The target was a phasin family protein from Mesorhizobium sp.

Target sequence: MIWNAEEFRTPELLPFAKTGQKFMRATAALQAHSVRALLRCQIEGASFLKRRFEDDLKLLDKLTGGDEFVDAFDVFTNFVQNATSDYANEVGKFASIGAKFASETAGRVRKEAETTVDDMAAATLAT

Starting minibinder sequence: SEEEEIEEEIEMLEEMREGFLEGKEELEEELEEDEDADPGTVVLKIAAIVDNFVMATAPQIMIERKEEKLEEVKEQ

Modelled complex:
């Protein structure tokens, strides 16, 4: 029972315990922010694949459809043009998601640093 | 001649079909070899693999139609 002295805390250590708690919460918030960005990328990727596969099915339907004879060259050319546009747009969307994530991450880190400095200043004044 | 023109068109379409199938195979190999590809690159390559395979179907259908026309011309 002698080592119960570690339960003894001076009042001066309470502000540092709260700073540590805020640091752990900030770390968890940054982790959640990163997971959110990954999920947005996965959702966008899934949407893109869905669009490409839907266009693939439309191409096959047009080439094998029985309603009207369609010039296969024109159908093929339009498919390639649309696919090319979709790929270019998708690269841009992934770049935009990455840029937004970087900007938001920098803002969060700066805000947490400012909060930590303010908390340390307040703790100093309290002594 | 009409027969020679149709046969040349079929040969061009066969080369086009082979080109799309080779593109599909190259992309499949790239995916297998690149263990460190980012998720966006993987998605773009999967889509391109399927697009190349589907695009090979168009020249295959055109070849079939050209072969039917060739038989009609030969029966004249």
């Amino acid at each position: 029972m002698i080592w119960n002295a570690e339960e003894f805390r001076t009042p001066e250590l309470l502000p540092f315990a709260k700073t540590g708690q805020k640091f752990m919460r900030a770390t968890a918030a940054l982790q959640a922010h990163s997971v959110r960005a990954l999920l947005r990328c996965q959702i966008e990727g899934a949407s893109f694949l869905k669009r490409r596969f839907e266009d693939d099915l439309k191409l096959l339907d047009k080439l094998t459809g029985g309603d009207e004879f369609v010039d296969a060259f024109d159908v093929f050319t339009n498919f390639v043009q649309n696919a090319t546009s979709d790929y270019a747009n998708e690269v841009g969307k992934f770049a935009s998601i990455g840029a937004k994530f970087a900007s938001e991450t920098a803002g969060r880190v700066r805000k947490e640093a400012e909060t930590t400095v303010d908390d340390m200043a307040a703790a100093t004044l309290a002594t | 001649s009409e027969e020679e023109e149709i046969e040349e068109e079929i040969e061009m379409l066969e080369e086009m079909r082979e080109g799309f199938l080779e593109g599909k195979e190259e992309l499949e190999e790239e995916l297998e070899e690149d263990e460190d590809a980012d998720p966006g690159t993987v998605v773009l390559k999967i889509a391109a693999i399927v697009d190349n395979f589907v695009m090979a179907t168009a020249p295959q259908i055109m070849i079939e139609r050209k072969e039917e026309k060739l038989e009609e011309v030969k029966e004249q």

All structures and effects on binding described here were computed, and none was measured experimentally.

The first round introduced Arg65Gln in the binder's second helix, where the arginine had hydrogen-bonded to the backbone of target Leu63. The substitution was predicted to be neutral, and the starting design remained the baseline. Glutamine found no stable partner, suggesting that the hydrogen bond had contributed little.

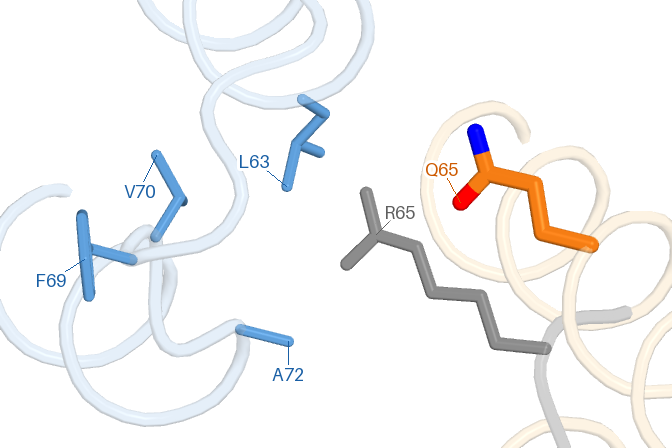
Arg65Gln, with the old side chain in gray, the new one in orange, and target Leu63, Phe69, Val70 and Ala72 in blue. These views use one predicted model apiece and draw its polar contacts as dashes; only those that persist from model to model count as bonds in the text.

Round 2 combined Leu44Met, Asp51Asn and Ile61Leu along the same helix. Leu44 had rested against target Phe48, Tyr87 and Glu90, and Ile61 against target Leu63. Asp51 had formed a salt bridge with target Arg52 and a hydrogen bond with target Tyr87, despite lying near the target's negatively charged Asp56. The variant ranked far lower. It could not be placed reliably on the target, leaving the cause unresolved.

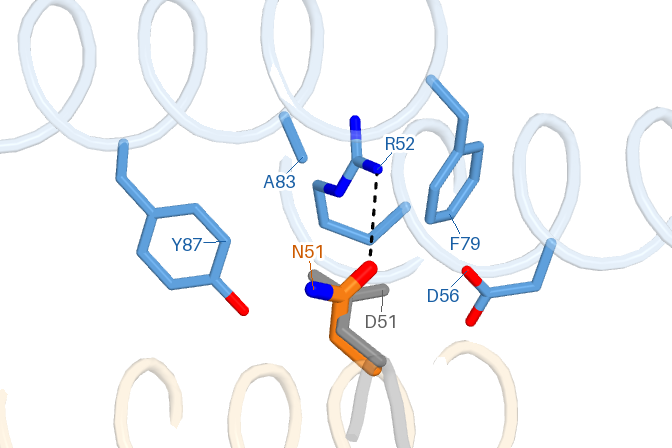
Asp51Asn among target Arg52, Asp56 and Tyr87.

Round 3 joined Asp51Asn to Met55Ile and Arg65Phe, altering the salt bridge, a methionine lying against target Phe76 and Phe79, and the arginine's backbone hydrogen bond. The combination was expected to reduce affinity. Ile55 added target Leu59 to the methionine's partners and Phe65 reached target Asp67, Glu68 and Phe69, but Asn51 only grazed its neighbors. Losing the aspartate's polar interactions probably outweighed the added packing.

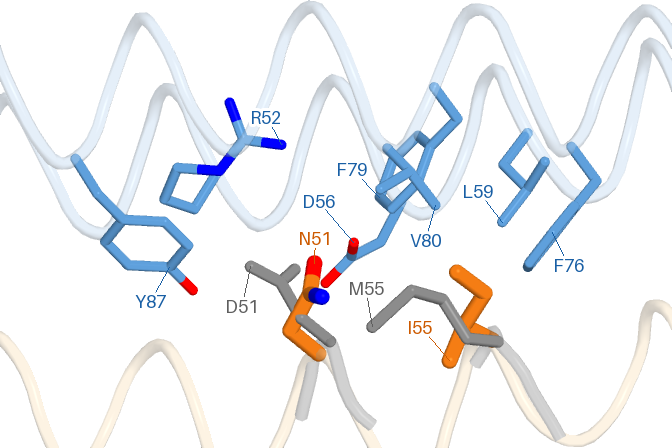
Asp51Asn and Met55Ile with target Arg52, Phe76, Phe79 and Tyr87.

In round 4, Met55Ile alone replaced the methionine beside target Phe76 and Phe79. This design ranked higher and became the baseline. Isoleucine kept both aromatic partners, and its less flexible side chain may have lost less entropy on burial.

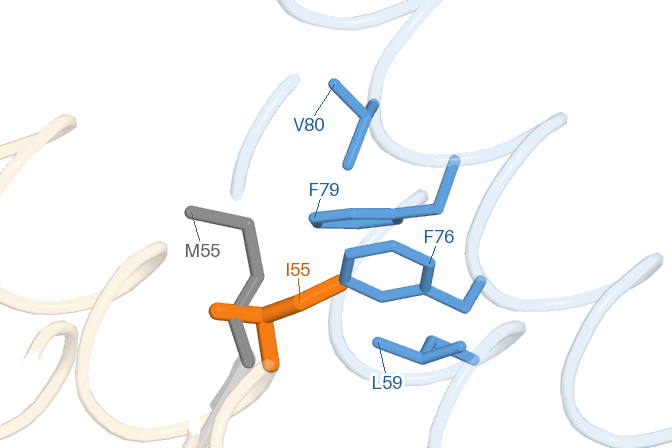
Met55Ile beside target Leu59, Phe76, Phe79 and Val80.

Round 5 applied the same exchange, Met62Ile, to a residue touching target Ala72. It was predicted to destabilize the complex. Ile62 still met Ala72, but binder Val43, Val54 and Ile61 lost contact with target Phe48, Leu59 and Leu63, respectively. In this background, the branched side chain may have altered how the helix was seated.

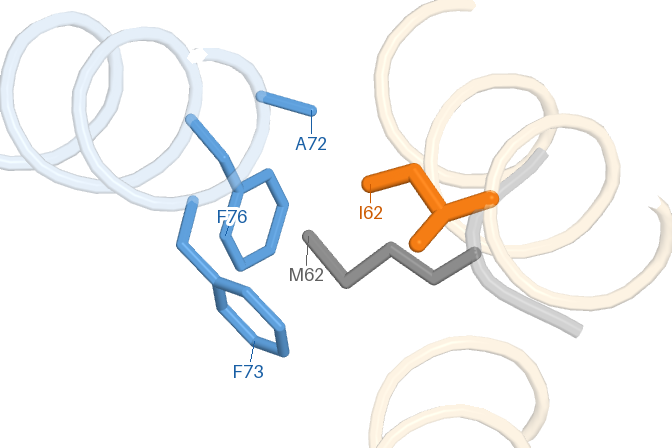
Met62Ile near target Ala72, Phe73 and Phe76.

Phe20Tyr, Leu44Asp and Arg65Asn made up round 6. Phe20 had reached from the first helix to target Phe76, Leu44 had covered target Phe48, Tyr87 and Glu90, and Arg65 now only skimmed the surface around target Glu68. A large loss of affinity was predicted. Tyr20 retained its partner, Asp44 made only marginal contact, and Asn65 had no lasting contact. The likeliest cause was a carboxylate placed beside aromatic rings and an acidic residue.

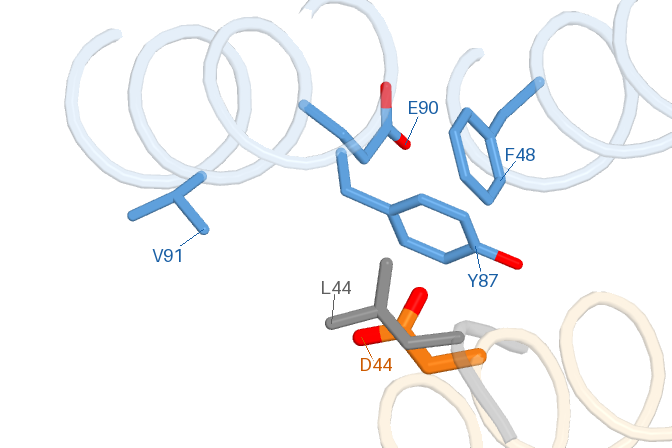
Leu44Asp with target Phe48, Tyr87, Glu90 and Val91.

Round 7 introduced Leu44His, Ile46Pro and Val50Ile, at positions whose target partners included Phe48, Leu49 and Phe53, respectively. The set was predicted to be strongly deleterious. No dependable binding mode emerged, although proline, which lacks a backbone amide hydrogen, plausibly disrupted the second helix.

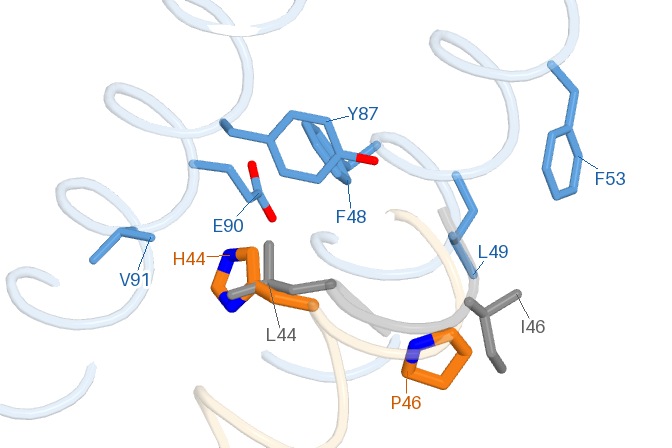
Leu44His and Ile46Pro facing target Phe48, Leu49, Phe53 and Tyr87.

Round 8 isolated Asp51Asn, replacing the aspartate that bonded to target Arg52 and Tyr87 and touched target Phe79. The design ranked far below the baseline, with no reliable docking geometry. Because asparagine is nearly the same size, the charge was probably what mattered. The round 3 design differed from this one only by Phe65, which may have partly compensated there.

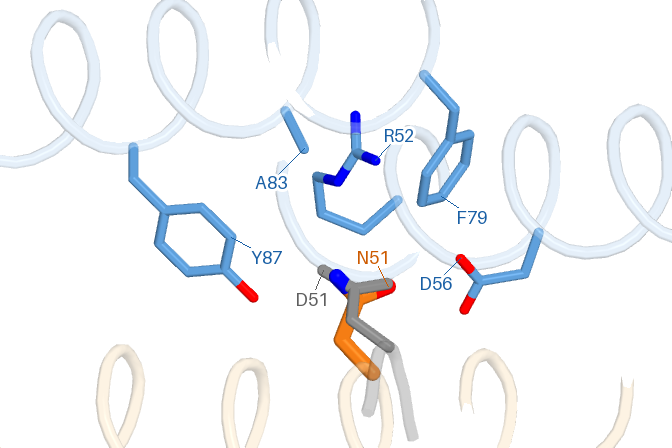
Asp51Asn surrounded by target Arg52, Asp56, Phe79 and Tyr87.

Round 9 comprised Ala47Leu, Ala48Glu and Val54Ile. Both alanines had made backbone hydrogen bonds to target Tyr87, with Ala47 also nestled against target Phe48 and Arg52, while Val54 had met target Asp56, Leu59 and Leu60. These substitutions were predicted to destabilize the complex severely. The binder's placement became uncertain, perhaps because larger side chains prevented its backbone from approaching Tyr87.

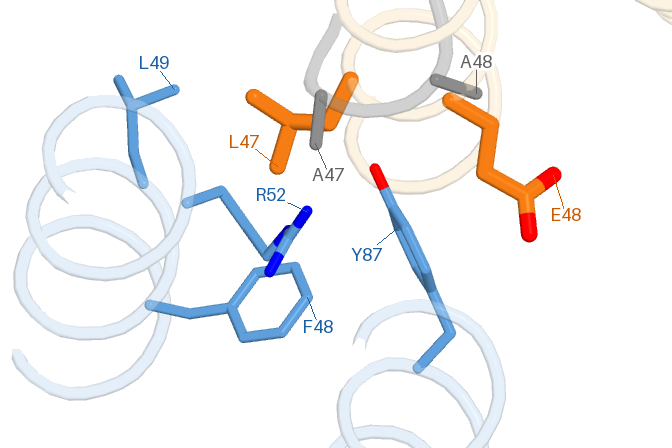
Ala47Leu and Ala48Glu beside target Phe48, Leu49, Arg52 and Tyr87.

Round 10 brought Gly40Ala, Arg65Gln and Glu71Ala to the second helix. Gly40 had lightly brushed target Phe94, Arg65 had lain loosely near target Glu68, and Glu71 had lacked a consistent partner. Together they were expected to enhance affinity, and all three entered the baseline. Ala40 now sat against Phe94, whereas Gln65 stayed peripheral and Ala71 unengaged. The added methyl group at position 40 and alanine's helical preference were plausible contributors, though neither was isolated.

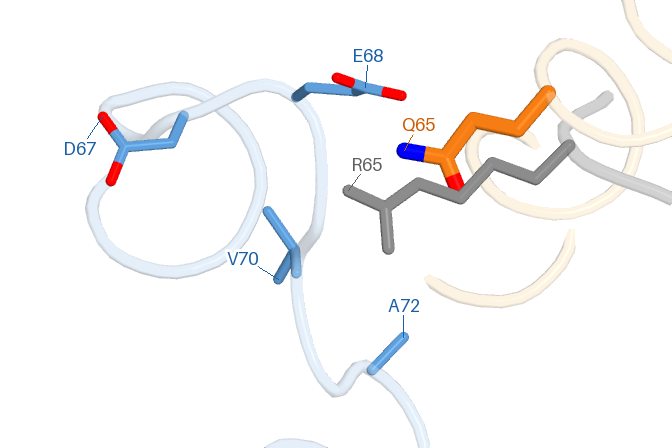
Arg65Gln near target Asp67, Glu68, Val70 and Ala72.

Ile55Leu, Pro59Leu and Met62Ile followed in round 11. Ile55 had contacted target Leu59, Phe76 and Phe79, Met62 had touched target Ala72, and the binder's Pro59 had no regular partner. The variant ranked higher and was carried forward. All three new side chains met target Phe76, and Leu55 also engaged target Phe79 and Val80, although some contacts elsewhere lapsed. Replacing a helical proline and enclosing Phe76 may have helped. Since Met62Ile alone had ranked lower, its effect was either outweighed or changed by its neighbors.

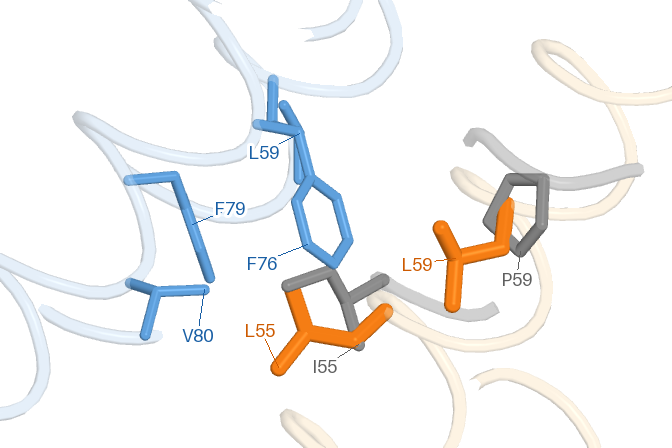
Binder Ile55Leu and Pro59Leu with target Leu59, Phe76, Phe79 and Val80.

In round 12, Asp51Met replaced the partner of target Arg52, while Leu55Met and Ile62Leu altered two residues bordering target Phe76. Predicted affinity fell sharply. Met51 touched target Phe79 but offered no salt bridge, Met55 lost target Val80, and Leu62 made only glancing contacts. As in round 8, removing the charge was a likely cause, here possibly compounded by looser packing.

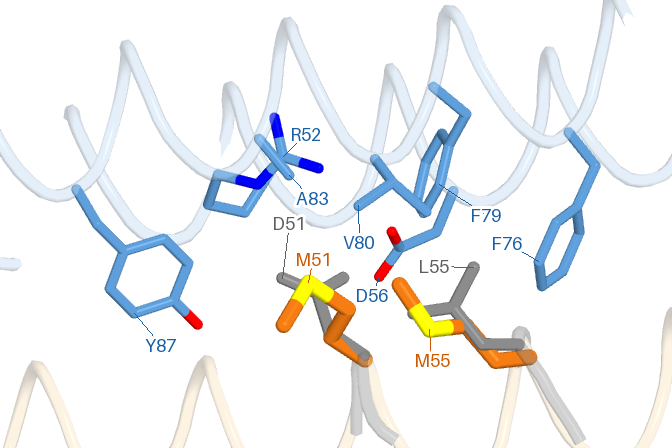
Asp51Met and Leu55Met among target Arg52, Phe76, Phe79, Val80 and Tyr87.

Round 13 combined Ala40Gly, Ala47Val and Val50Ile. Ala40 had leaned on target Phe94, Ala47 on target Phe48 and Tyr87, and Val50 on target Phe53. The result ranked much lower. Gly40 nearly lost Phe94, Ile50 kept Phe53, and Val47 gained target Leu49 and Arg52 but forfeited the backbone hydrogen bond to Tyr87. Close approach at position 47 may therefore have mattered more than extra contact.

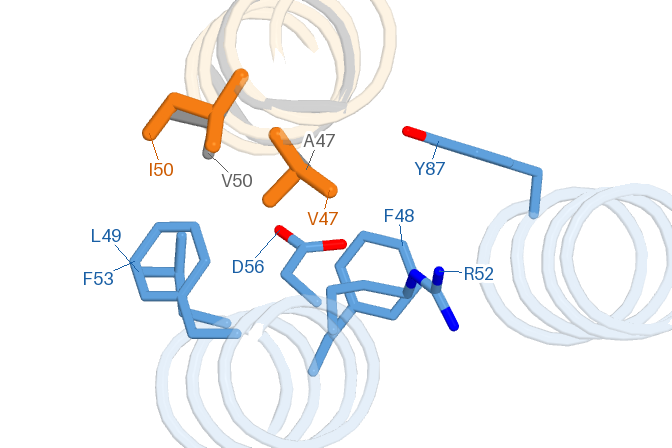
Ala47Val and Val50Ile facing target Phe48, Leu49, Arg52, Phe53 and Tyr87.

Round 14 tested Ala47Ile, Val54Glu and Ile61Thr. Ala47 had adjoined target Phe48 and Tyr87, Val54 target Asp56 and Leu60, and Ile61 target Leu63. The prediction was strongly deleterious. The binder shifted, Ile47 lost Tyr87, Thr61 disengaged, and Glu54 lay against target Phe53 and close to Asp56. Crowding, charge repulsion and lost hydrophobic contact could each have contributed.

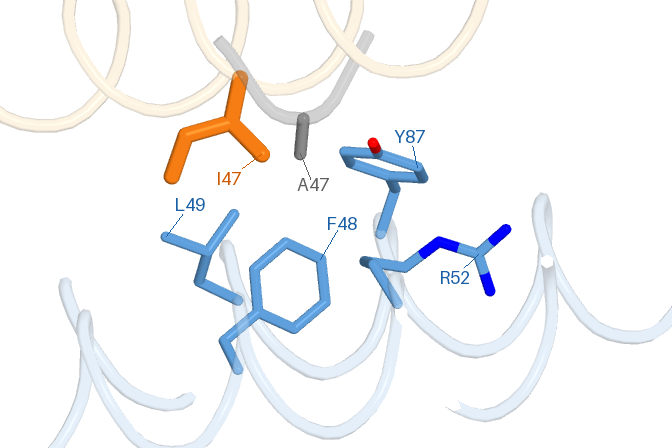
Ala47Ile with target Phe48, Leu49, Arg52 and Tyr87.

Val50Thr, Leu55Val and Ile61Thr, in round 15, replaced residues that had covered the target's Phe53, its patch of Phe76, Phe79 and Val80, and its Leu63, respectively. They were expected to reduce affinity greatly. Thr50 stayed on Phe53, but Val55 no longer reached Val80, Thr61 scarcely met Leu63, and binder Phe20 left Phe76. Shorter or more polar side chains probably covered this nonpolar surface less well.

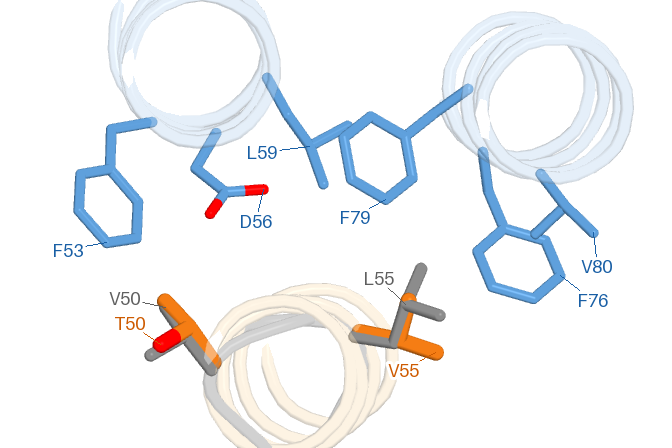
Leu55Val and Val50Thr beside target Phe53, Phe76, Phe79 and Val80.

Round 16 examined Ala48Gly, where alanine had both touched target Tyr87 and hydrogen-bonded to it through the backbone. The ranking was essentially unchanged, so the baseline kept alanine. Glycine preserved the hydrogen bond, implying that the methyl group was dispensable.

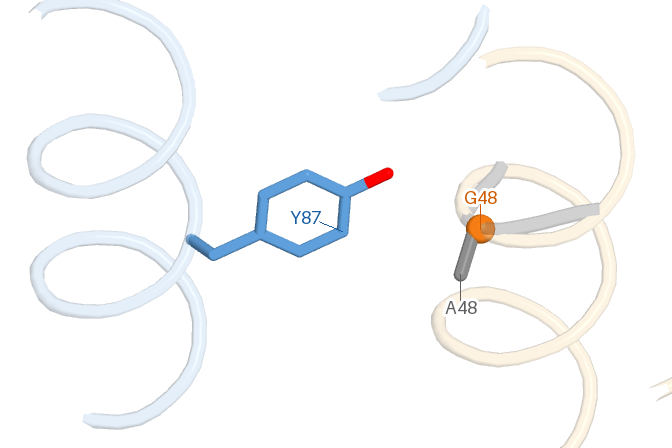
Ala48Gly next to target Tyr87.

Round 17 introduced Phe20Met, Ala40Val and Leu44Arg. Phe20 had contacted target Phe76, Ala40 target Phe94, and Leu44 target Phe48, Glu90 and Phe94. The complex was predicted to be markedly destabilized. Val40 kept its partner, but Met20 disengaged and Arg44 only brushed target Phe48 and Tyr87, without pairing with Glu90. Together with round 6, this suggested that position 44 accommodated neither charge, although both rounds carried other substitutions.

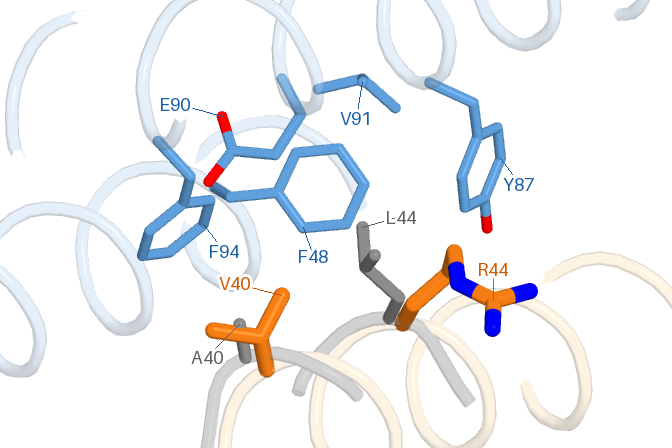
Leu44Arg and Ala40Val near target Phe48, Tyr87, Glu90 and Phe94.

Round 18 made Ala47Trp, Leu59Trp and Ile61Met in the binder, at residues whose target partners included Tyr87, Phe76 and Leu63, respectively. The variant ranked far lower. Its position was too uncertain for contacts to explain this, but an indole ring was unlikely to fit where alanine had sat so closely.

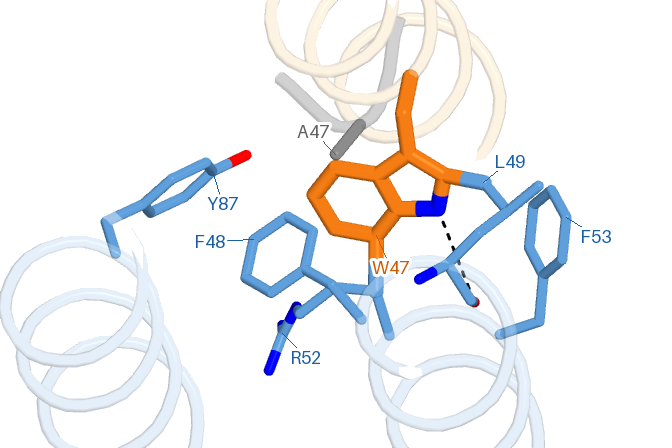
Ala47Trp among target Phe48, Leu49, Arg52, Phe53 and Tyr87.

In round 19, Phe20Tyr alone modified the first-helix ring lying against target Phe76. It was predicted to be neutral and was not retained. Tyrosine kept the same contact, so the hydroxyl appeared tolerated and was probably not responsible for the outcome of round 6.

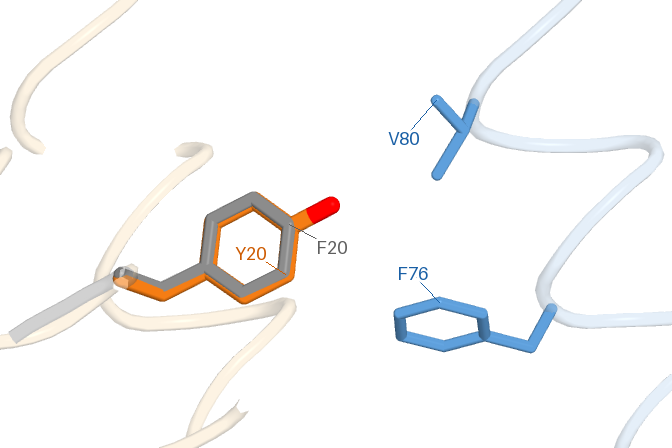
Phe20Tyr beside target Phe76 and Val80.

The best design overall came from round 11 and ranked far higher than the start. It carried Gly40Ala, Met55Leu, Pro59Leu, Met62Ile, Arg65Gln and Glu71Ala, and its interface was modeled with confidence.

Final sequence: SEEEEIEEEIEMLEEMREGFLEGKEELEEELEEDEDADPATVVLKIAAIVDNFVLATALQIIIEQKEEKLAEVKEQ

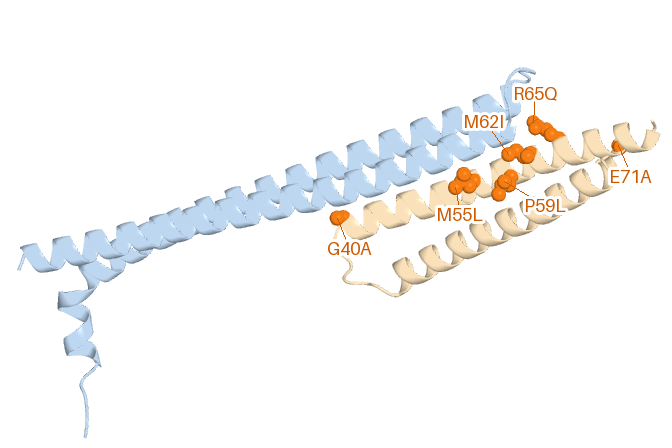
The whole final complex, with the target in pale blue, the binder in pale orange, and side chains differing from the start as orange spheres.

Overall, the predictions favored a largely hydrophobic helical face with one charged anchor, binder Asp51, paired with target Arg52 and Tyr87. On one side of it, they favored Ala40 and a nonpolar Leu44 against target Phe94, with small residues at positions 47 and 48 allowing the backbone to reach Tyr87. On the other, they favored aliphatic binder residues Leu55, Leu59 and Ile62 around target Phe76, joined by phenylalanine or tyrosine at position 20. Binder Val50, Val54 and Ile61 completed the face against target Phe53, Leu60 and Leu63, while position 65 did not need arginine. The clearest change to avoid was removing the charge of Asp51. Bulk at position 47, charge at 44 or 54, threonine at 50 or 61, and proline within the binding helix also appeared disfavored, although that evidence came only from combined substitutions.